# Shaping a minibinder against a phage HAD-like protein

Target, a HAD-like domain containing protein from an uncultured Caudovirales phage: MKLSFDFDGTLSRIDVQEYAKSLVESGHEVWIITSRYSAEAGMEKGWPWIEQQNLAVFSVAEECGILTERIIFTNGEAKINWIKSQGFAFHLDDDVDELMKISEGQDPCRPVNVDHFEWKKTCNVR

Starting binder, 90 residues: MSEPYRRYLEVLEELLEMLETRPASELLEVLDRYEEESPGDGLIKKIRRKVRALAVLEREARRGPEGRARFEAAKAALERLIAEVRREAA

This is the structural model for those sequences.
């Protein structure tokens, strides 16, 4: 199964990291899709500090077993643009605006709000 | 540690402290100032959206217990977000 996770407010949480790690260990395809700017995009804008800020993303990805090539920085663009027609079964996020865009985007990907009490029950991964 | 990264950590700590007692409008002013000097990443954008929602909920909190509950839940979620990111940066 192919899944994506936001980083800030989602995979930045230990309990979400543990869940993502368990999915990777079970053979699922796990991605990170974050609104953060990539280091390259940040440098083009004159923001050299973005690279250092992003170290946390790569550190967590390594801990969870998420491959570096499966990390998408949207540079502030809507995540549905990267999710649409890409075979994601679920996208996990704490940002209601992003989740609403996915729900309205006419794509089979199911948005999951990790701030809901029983979010894992909503994410029906087998 | 570079000066912009130190400012990033400082803004997170400032917002966390302010969230306890200050109105959302003051947090927005801090965020505006920092973005002018050190344009933010996806986290700063997300925090701004959550602070804007909190400002709306501040008004609803005065209208009854349901509005109060929504405000407190949104405030707690924002506090958790900032605290978690700061812990990872340390």
């Amino acid at each position: 199964m192919k899944l994506s996770f936001d980083f800030d407010g989602t995979l930045s949480r230990i309990d979400v990291q543990e869940y993502a790690k368990s999915l990777v260990e079970s053979g699922h395809e796990v991605w990170i899709i974050t609104s953060r700017y990539s280091a390259e995009a940040g440098m083009e804008k004159g923001w050299p500090w973005i690279e250092q800020q992003n170290l946390a993303v790569f550190s967590v990805a390594e801990e969870c077993g998420i491959l570096t090539e499966r990390i998408i920085f949207t540079n502030g663009e809507a995540k549905i643009n990267w999710i649409k027609s890409q075979g994601f079964a679920f996208h996990l996020d704490d940002d209601v605006d992003e989740l609403m865009k996915i729900s309205e985007g006419q794509d089979p990907c199911r948005p999951v709000n990790v701030d809901h009490f029983e979010w894992k029950k909503t994410c029906n991964v087998r | 540690m570079s000066e912009p990264y130190r400012r990033y950590l400082e803004v997170l700590e400032e917002l966390l402290e302010m969230l306890e007692t200050r109105p959302a409008s003051e947090l927005l002013e801090v965020l505006d100032r920092y973005e002018e000097e050190s344009p933010g990443d996806g986290l700063i954008k997300k925090i701004r959206r959550k602070v804007r929602a909190l400002a709306v909920l501040e008004r609803e909190a005065r209208r009854g217990p349901e509005g109060r509950a929504r405000f407190e839940a949104a405030k707690a979620a924002l506090e958790r977000l900032i605290a978690e990111v700061r812990r990872e940066a340390a």

The site combines an acidic group of target residues (D6, D8, D93, D94, D95, D97, D115), a loop carrying S35, R36 and Y37, and a patch formed by W47, W49, Q52, Q53 and A56. Every structure and binding effect described here is computed, not measured. Each step makes replacements in the binder and is compared with the baseline, the best design so far.

## 1. K46R + V85A

This pair gives a predicted loss. In helix 3, binder K46 forms salt bridges with target D6, D93 and D94 and hydrogen-bonds to the D8 backbone, while V85 only grazes the target. The variant cannot be placed reliably. Arginine keeps the charge, but its broader tip may fit this acidic cluster poorly.

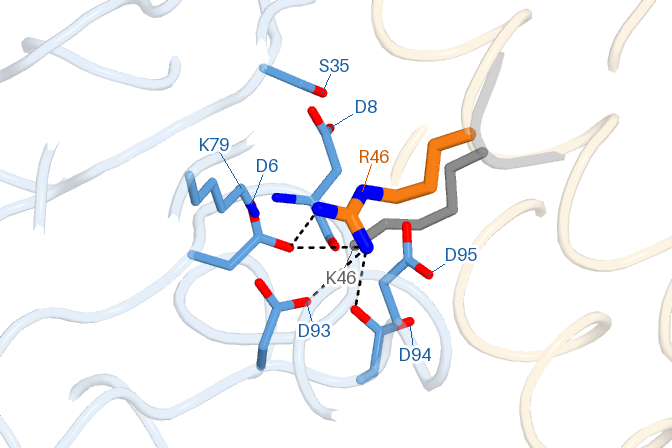
K46R near target D6, D93 and D94, with the old side chain gray, the new one orange and target residues blue. Here and below, any dashes link polar atoms that lie close in one sampled model; the text follows the consensus of the predictions, so the two can differ.

## 2. S38V + L81G

The result is a predicted loss. Binder loop residue S38 rests against target W49, and L81 in helix 4 against target D8. No dependable binding mode emerges. Glycine removes the leucine side chain and may loosen the helix, though the valine could also contribute.

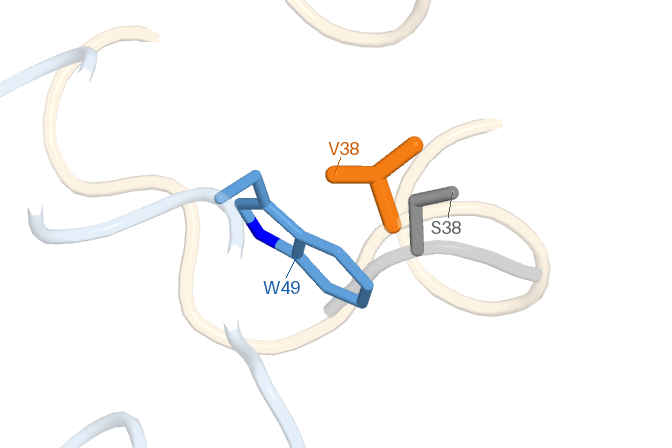
S38V beside target W49.

## 3. E84Y + E88K

These helix 4 replacements bring a predicted loss. Binder E84 lies against target R13, and E88 brushes target S12, Q17, A56 and V60. The variant's position is uncertain, so these light contacts explain little.

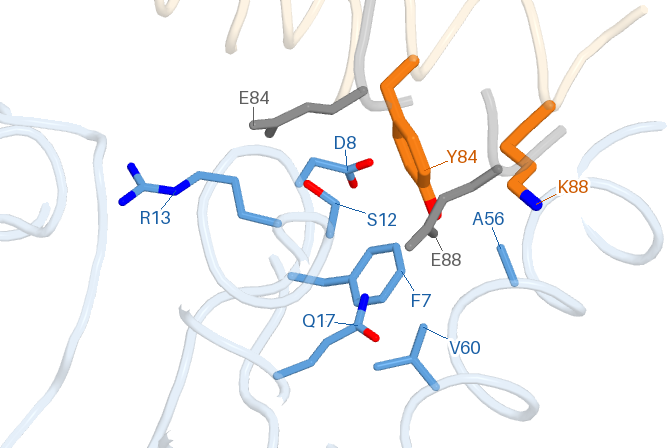
E84Y and E88K near target S12, R13, A56 and V60.

## 4. G42R + A77Y

A predicted loss follows. Binder G42 in helix 3 skims target S35 and R36, and A77 in helix 4 skims target D115. With both enlarged, no convincing complex forms, possibly through crowding.

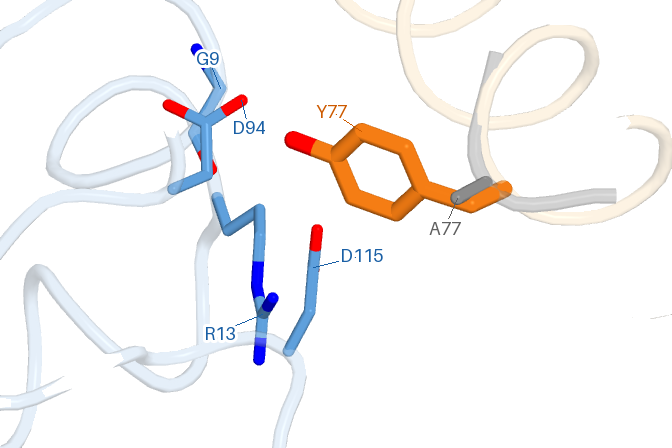
A77Y near target R13 and D115, with the variant laid onto the earlier pose.

## 5. Y5H + E88Q

This pair produces a large predicted gain and becomes the baseline. The binder repositions, and residue 5 in helix 1 trades target Q52 and Q53 for W49. Binder Q88 hydrogen-bonds to target R36 and nestles against Q53 and A56. Binder Y8 now lies against target W49 and hydrogen-bonds to Q53, while binder D41 meets target W47. This network plausibly explains the gain, though neither replacement is isolated.

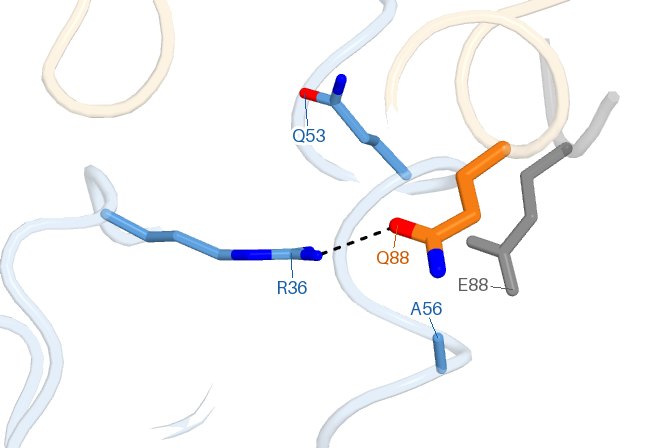
E88Q near target R36, Q53 and A56, with the old binder laid onto the new pose.

## 6. P4R + Y8G

The outcome is a predicted loss. Binder R4 keeps proline's contact with target W49, but G8 has no side chain to reach W49 or Q53. The binder moves, and its H5 also leaves W49. The missing tyrosine is the likelier cause.

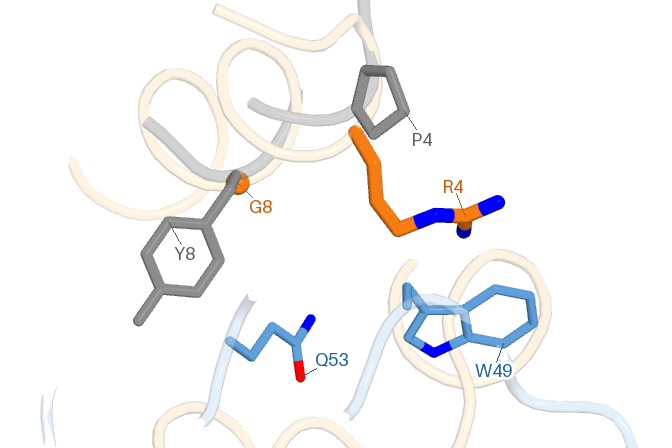
P4R and Y8G near target W49 and Q53, with the old binder laid onto the new pose.

## 7. K46R + L81N + A90F

Together these give a large predicted loss. Binder K46 bridges to target D6 and D94, L81 leans on target D8, and the terminal A90 makes a backbone hydrogen bond to target Q52. The variant has no trustworthy placement. Suspicion again falls on arginine at 46, although it is never tested alone.

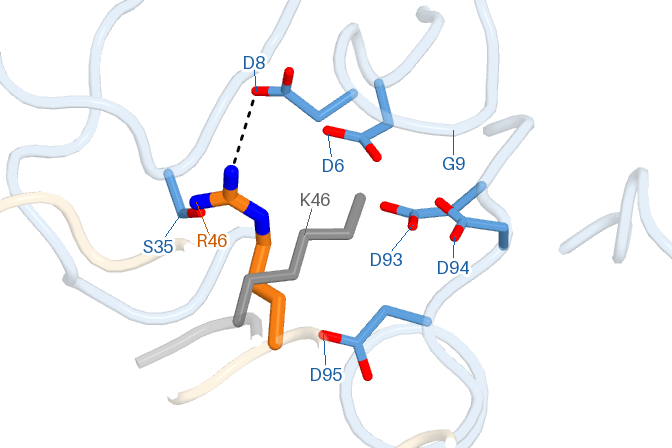
K46R among target D6, D8, D93 and D94.

## 8. Y8H + Q88I

Here there is a predicted loss. In a shifted complex, binder H8 touches target Q53 but lacks tyrosine's hydrogen bond and W49 contact. Binder I88 settles against target S12, A56 and V60, but its nonpolar side chain cannot hydrogen-bond to R36. The new packing apparently does not compensate.

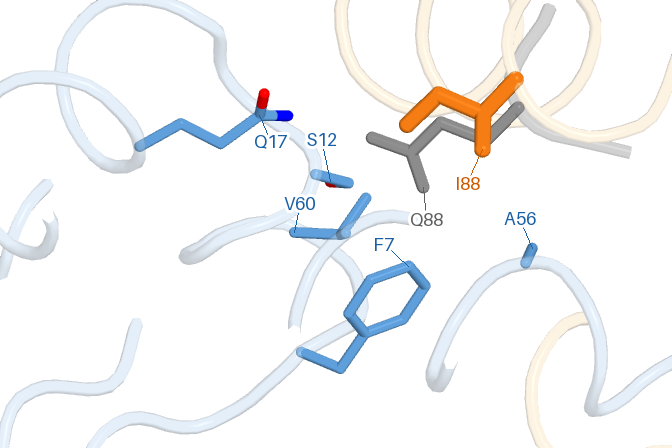
Q88I near target S12, A56 and V60, with the old binder laid onto the new pose.

## 9. Y8V + G40Y

The pair leads to a predicted loss. Binder V8 makes no lasting contact. Loop residue 40, which only grazed target W47, now hydrogen-bonds to target W49 and Q53, but the binder moves and its L43 loses target R36 and Q53. A tyrosine here seems a poor substitute for one at 8.

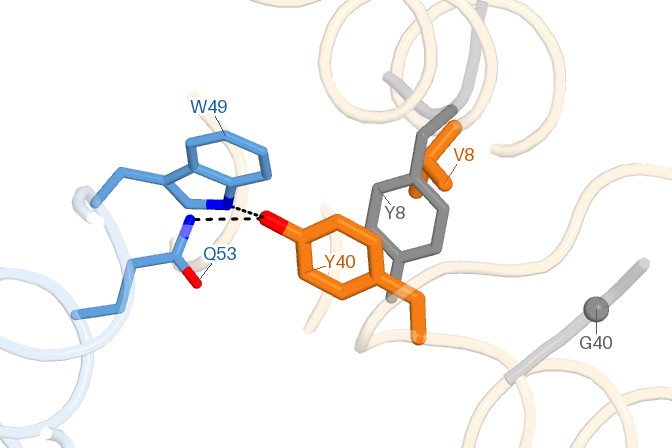
G40Y and Y8V near target W49 and Q53, with the old binder laid onto the new pose.

## 10. K50E + A89V

A large predicted loss results. Binder K50 in helix 3 holds target D94 by a salt bridge and a hydrogen bond to its backbone, while A89 in helix 4 sits against target Q52 and Q53. The variant's placement is unreliable. Glutamate probably repels D94, and valine may crowd the glutamines.

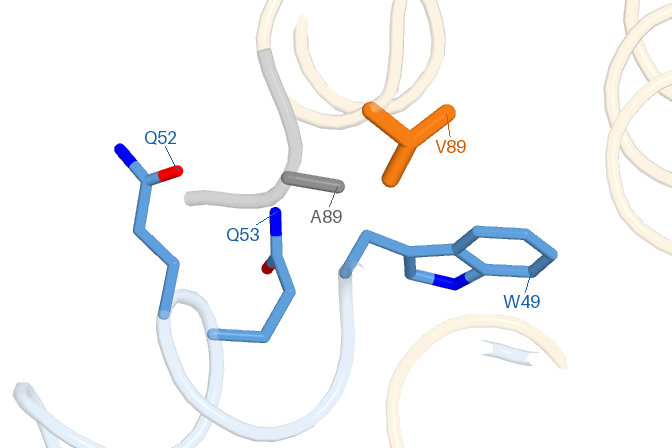
A89V near target W49, Q52 and Q53.

## 11. Y8W + Q88A

These replacements cause a large predicted loss. As the binder reorients, its W8 touches target Q53 without tyrosine's hydrogen bond or W49 contact, and its A88 is too short to reach target R36. An aromatic ring at 8 does not by itself appear to preserve the network.

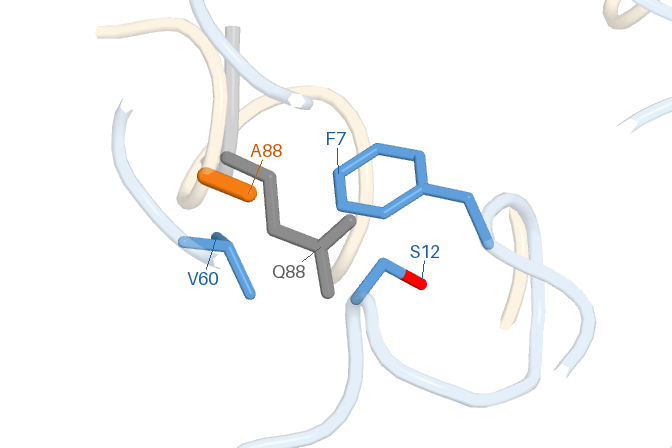
Q88A near target F7, S12 and V60, with the old binder laid onto the new pose.

## 12. H5Y + Y8I + V85Q

This combination is a large predicted loss. Binder Y5 meets target Q52 instead of W49, and I8 has no stable partner. Binder Q85 merely brushes target S12, without the backbone hydrogen bond that V85 makes to target Q53. The binder is displaced, probably because several supports go at once.

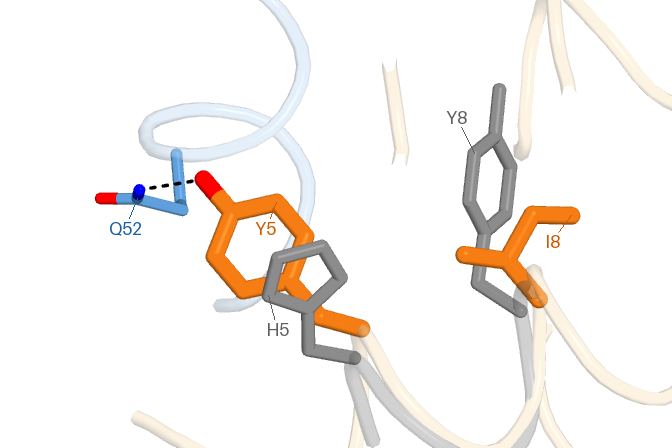
H5Y and Y8I near target Q52, with the old binder laid onto the new pose.

## 13. L43I + A77R

The pair earns a predicted gain, and both replacements enter the baseline. In helix 3, binder I43 keeps leucine's contacts with target R36 and Q53 but drops D8. Binder R77 spans a gap that alanine cannot, forming a salt bridge with target D115. That charge pair is the more plausible source of the gain.

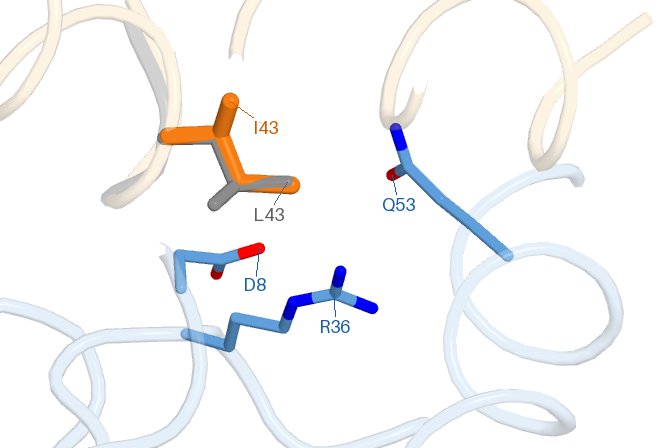
L43I near target D8, R36 and Q53.

## 14. R77K + V85L

Although chemically conservative, this pair brings a large predicted loss. Binder R77 pairs with target D115, and the V85 backbone bonds to target Q53. The variant finds no clear binding mode. Lysine may hold D115 less well, or leucine may crowd the interface.

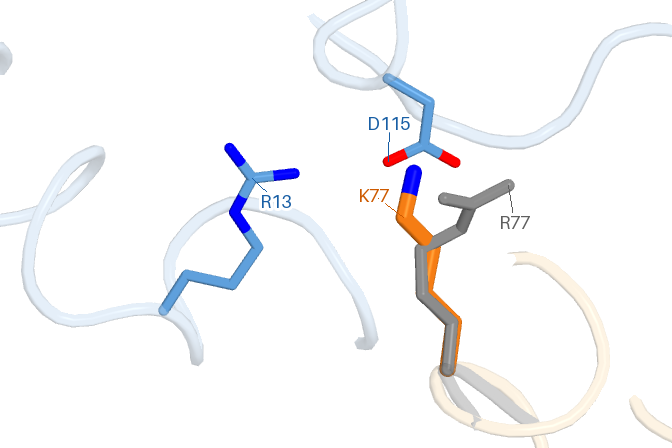
R77K near target R13 and D115, with the variant laid onto the earlier pose.

## 15. P4A + G42A + A83L

A predicted gain makes this variant the baseline. Binder A4 keeps the contact with target W49, and residue 83 in helix 4 stays clear of the target. The methyl group of binder A42 fits against target S35 and Y37, which glycine only skims. Better filling may explain the gain, and alanine also favors a helix more than glycine or proline does.

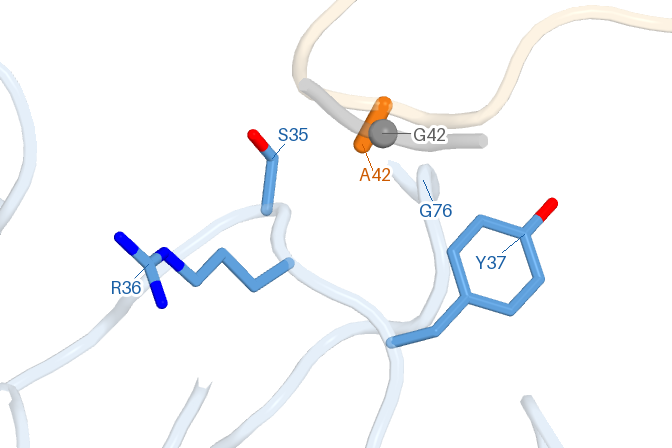
G42A beside target S35, R36 and Y37.

## 16. L31F + A42G

This step shows a large predicted loss. Binder residue 31, in helix 2, stays off the target, while G42 gives up the snug fit against target S35 and Y37. Binder K50 gains a salt bridge to target D115 but loses its bond to the D94 backbone. This supports alanine at 42, though phenylalanine could disturb the binder's own packing.

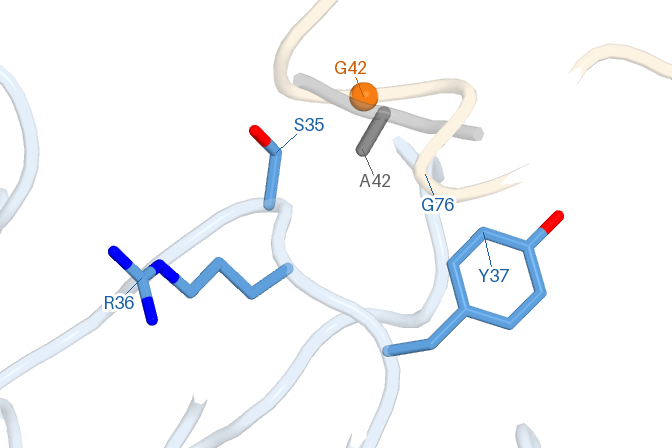
A42G beside target S35, R36 and Y37.

## 17. A4Y + R49M

The consequence is a large predicted loss. Binder Y4 touches target W49 and hydrogen-bonds to Q53, but the binder shifts, and its H5 and Y8 lose their hold on that patch. In helix 3, binder M49 still touches target D95 but is uncharged and cannot form arginine's salt bridge. Either change could be responsible.

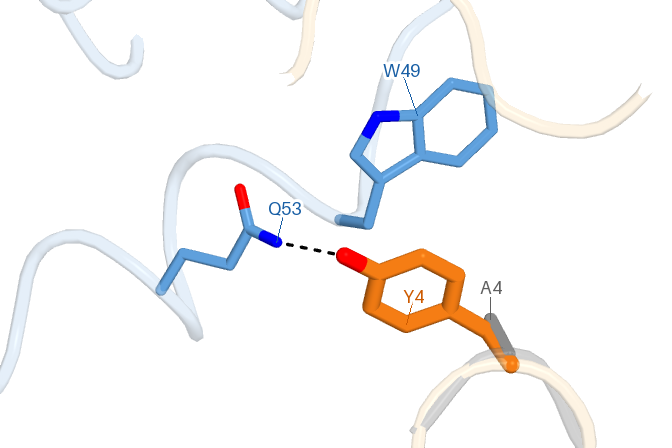
A4Y near target W49 and Q53, with the old binder laid onto the new pose.

## 18. V85A + Q88E

Predicted binding is essentially unchanged, so the baseline stays. Binder A85 keeps the backbone hydrogen bond to target Q53. Binder E88 forms a salt bridge with target R36 but approaches the negative target D8, so attraction and repulsion may cancel. Glutamate's tolerance here suggests that removing its charge is not the main story in step 5.

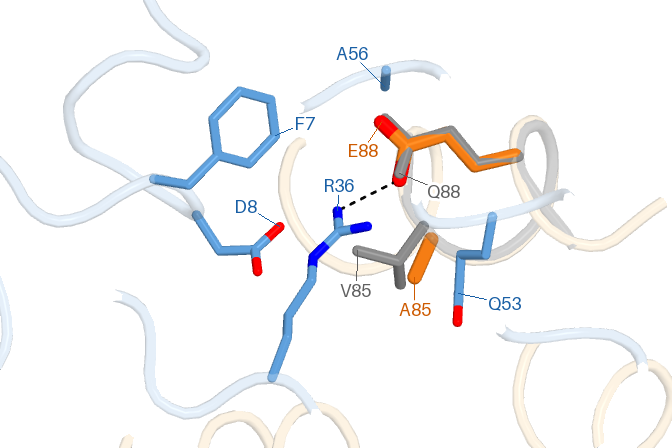
Q88E and V85A near target D8, R36, Q53 and A56.

## What the target asks of a binder

The best design comes from step 15. It carries P4A + Y5H + G42A + L43I + A77R + A83L + E88Q, a large predicted gain over the start, with a confidently modelled interface.

Final binder: MSEAHRRYLEVLEELLEMLETRPASELLEVLDRYEEESPGDAIIKKIRRKVRALAVLEREARRGPEGRARFEAAKARLERLILEVRRQAA

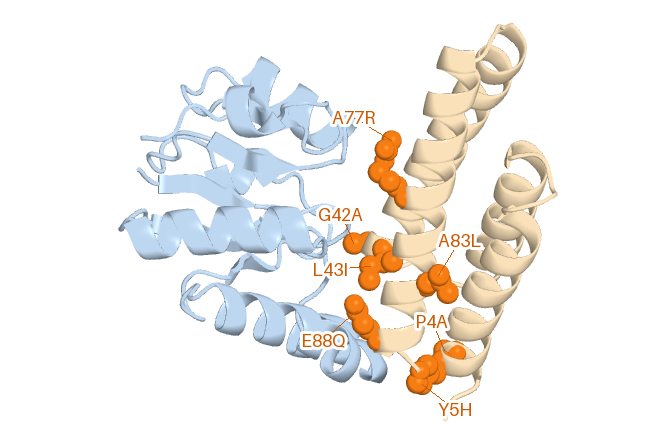
The final complex, with the target pale blue, the binder pale orange and side chains that differ from the start as orange spheres.

The predictions favor positive binder side chains facing the target's aspartates: K46 at D6 and D94, R49 at D95, K50 at D94 and R77 at D115. At target W49 and Q53, they favor binder H5 and Y8, whose ring and hydroxyl offer both packing and a hydrogen bond, with a small residue at 4.

Against the target's S35 to Y37 loop, the predictions prefer binder A42 and I43, with glutamine or glutamate at 88 to reach R36. Binder L81 covers target D8, and the backbone at 85, 89 and 90 bonds to target Q52 and Q53.

The modelled results argue against replacing binder Y8, neutralizing or reversing the positive charges, exchanging lysine and arginine at 46 or 77, and adding much bulk at 42, 85 or 89. Since every step combines replacements, these preferences for single positions remain inferences.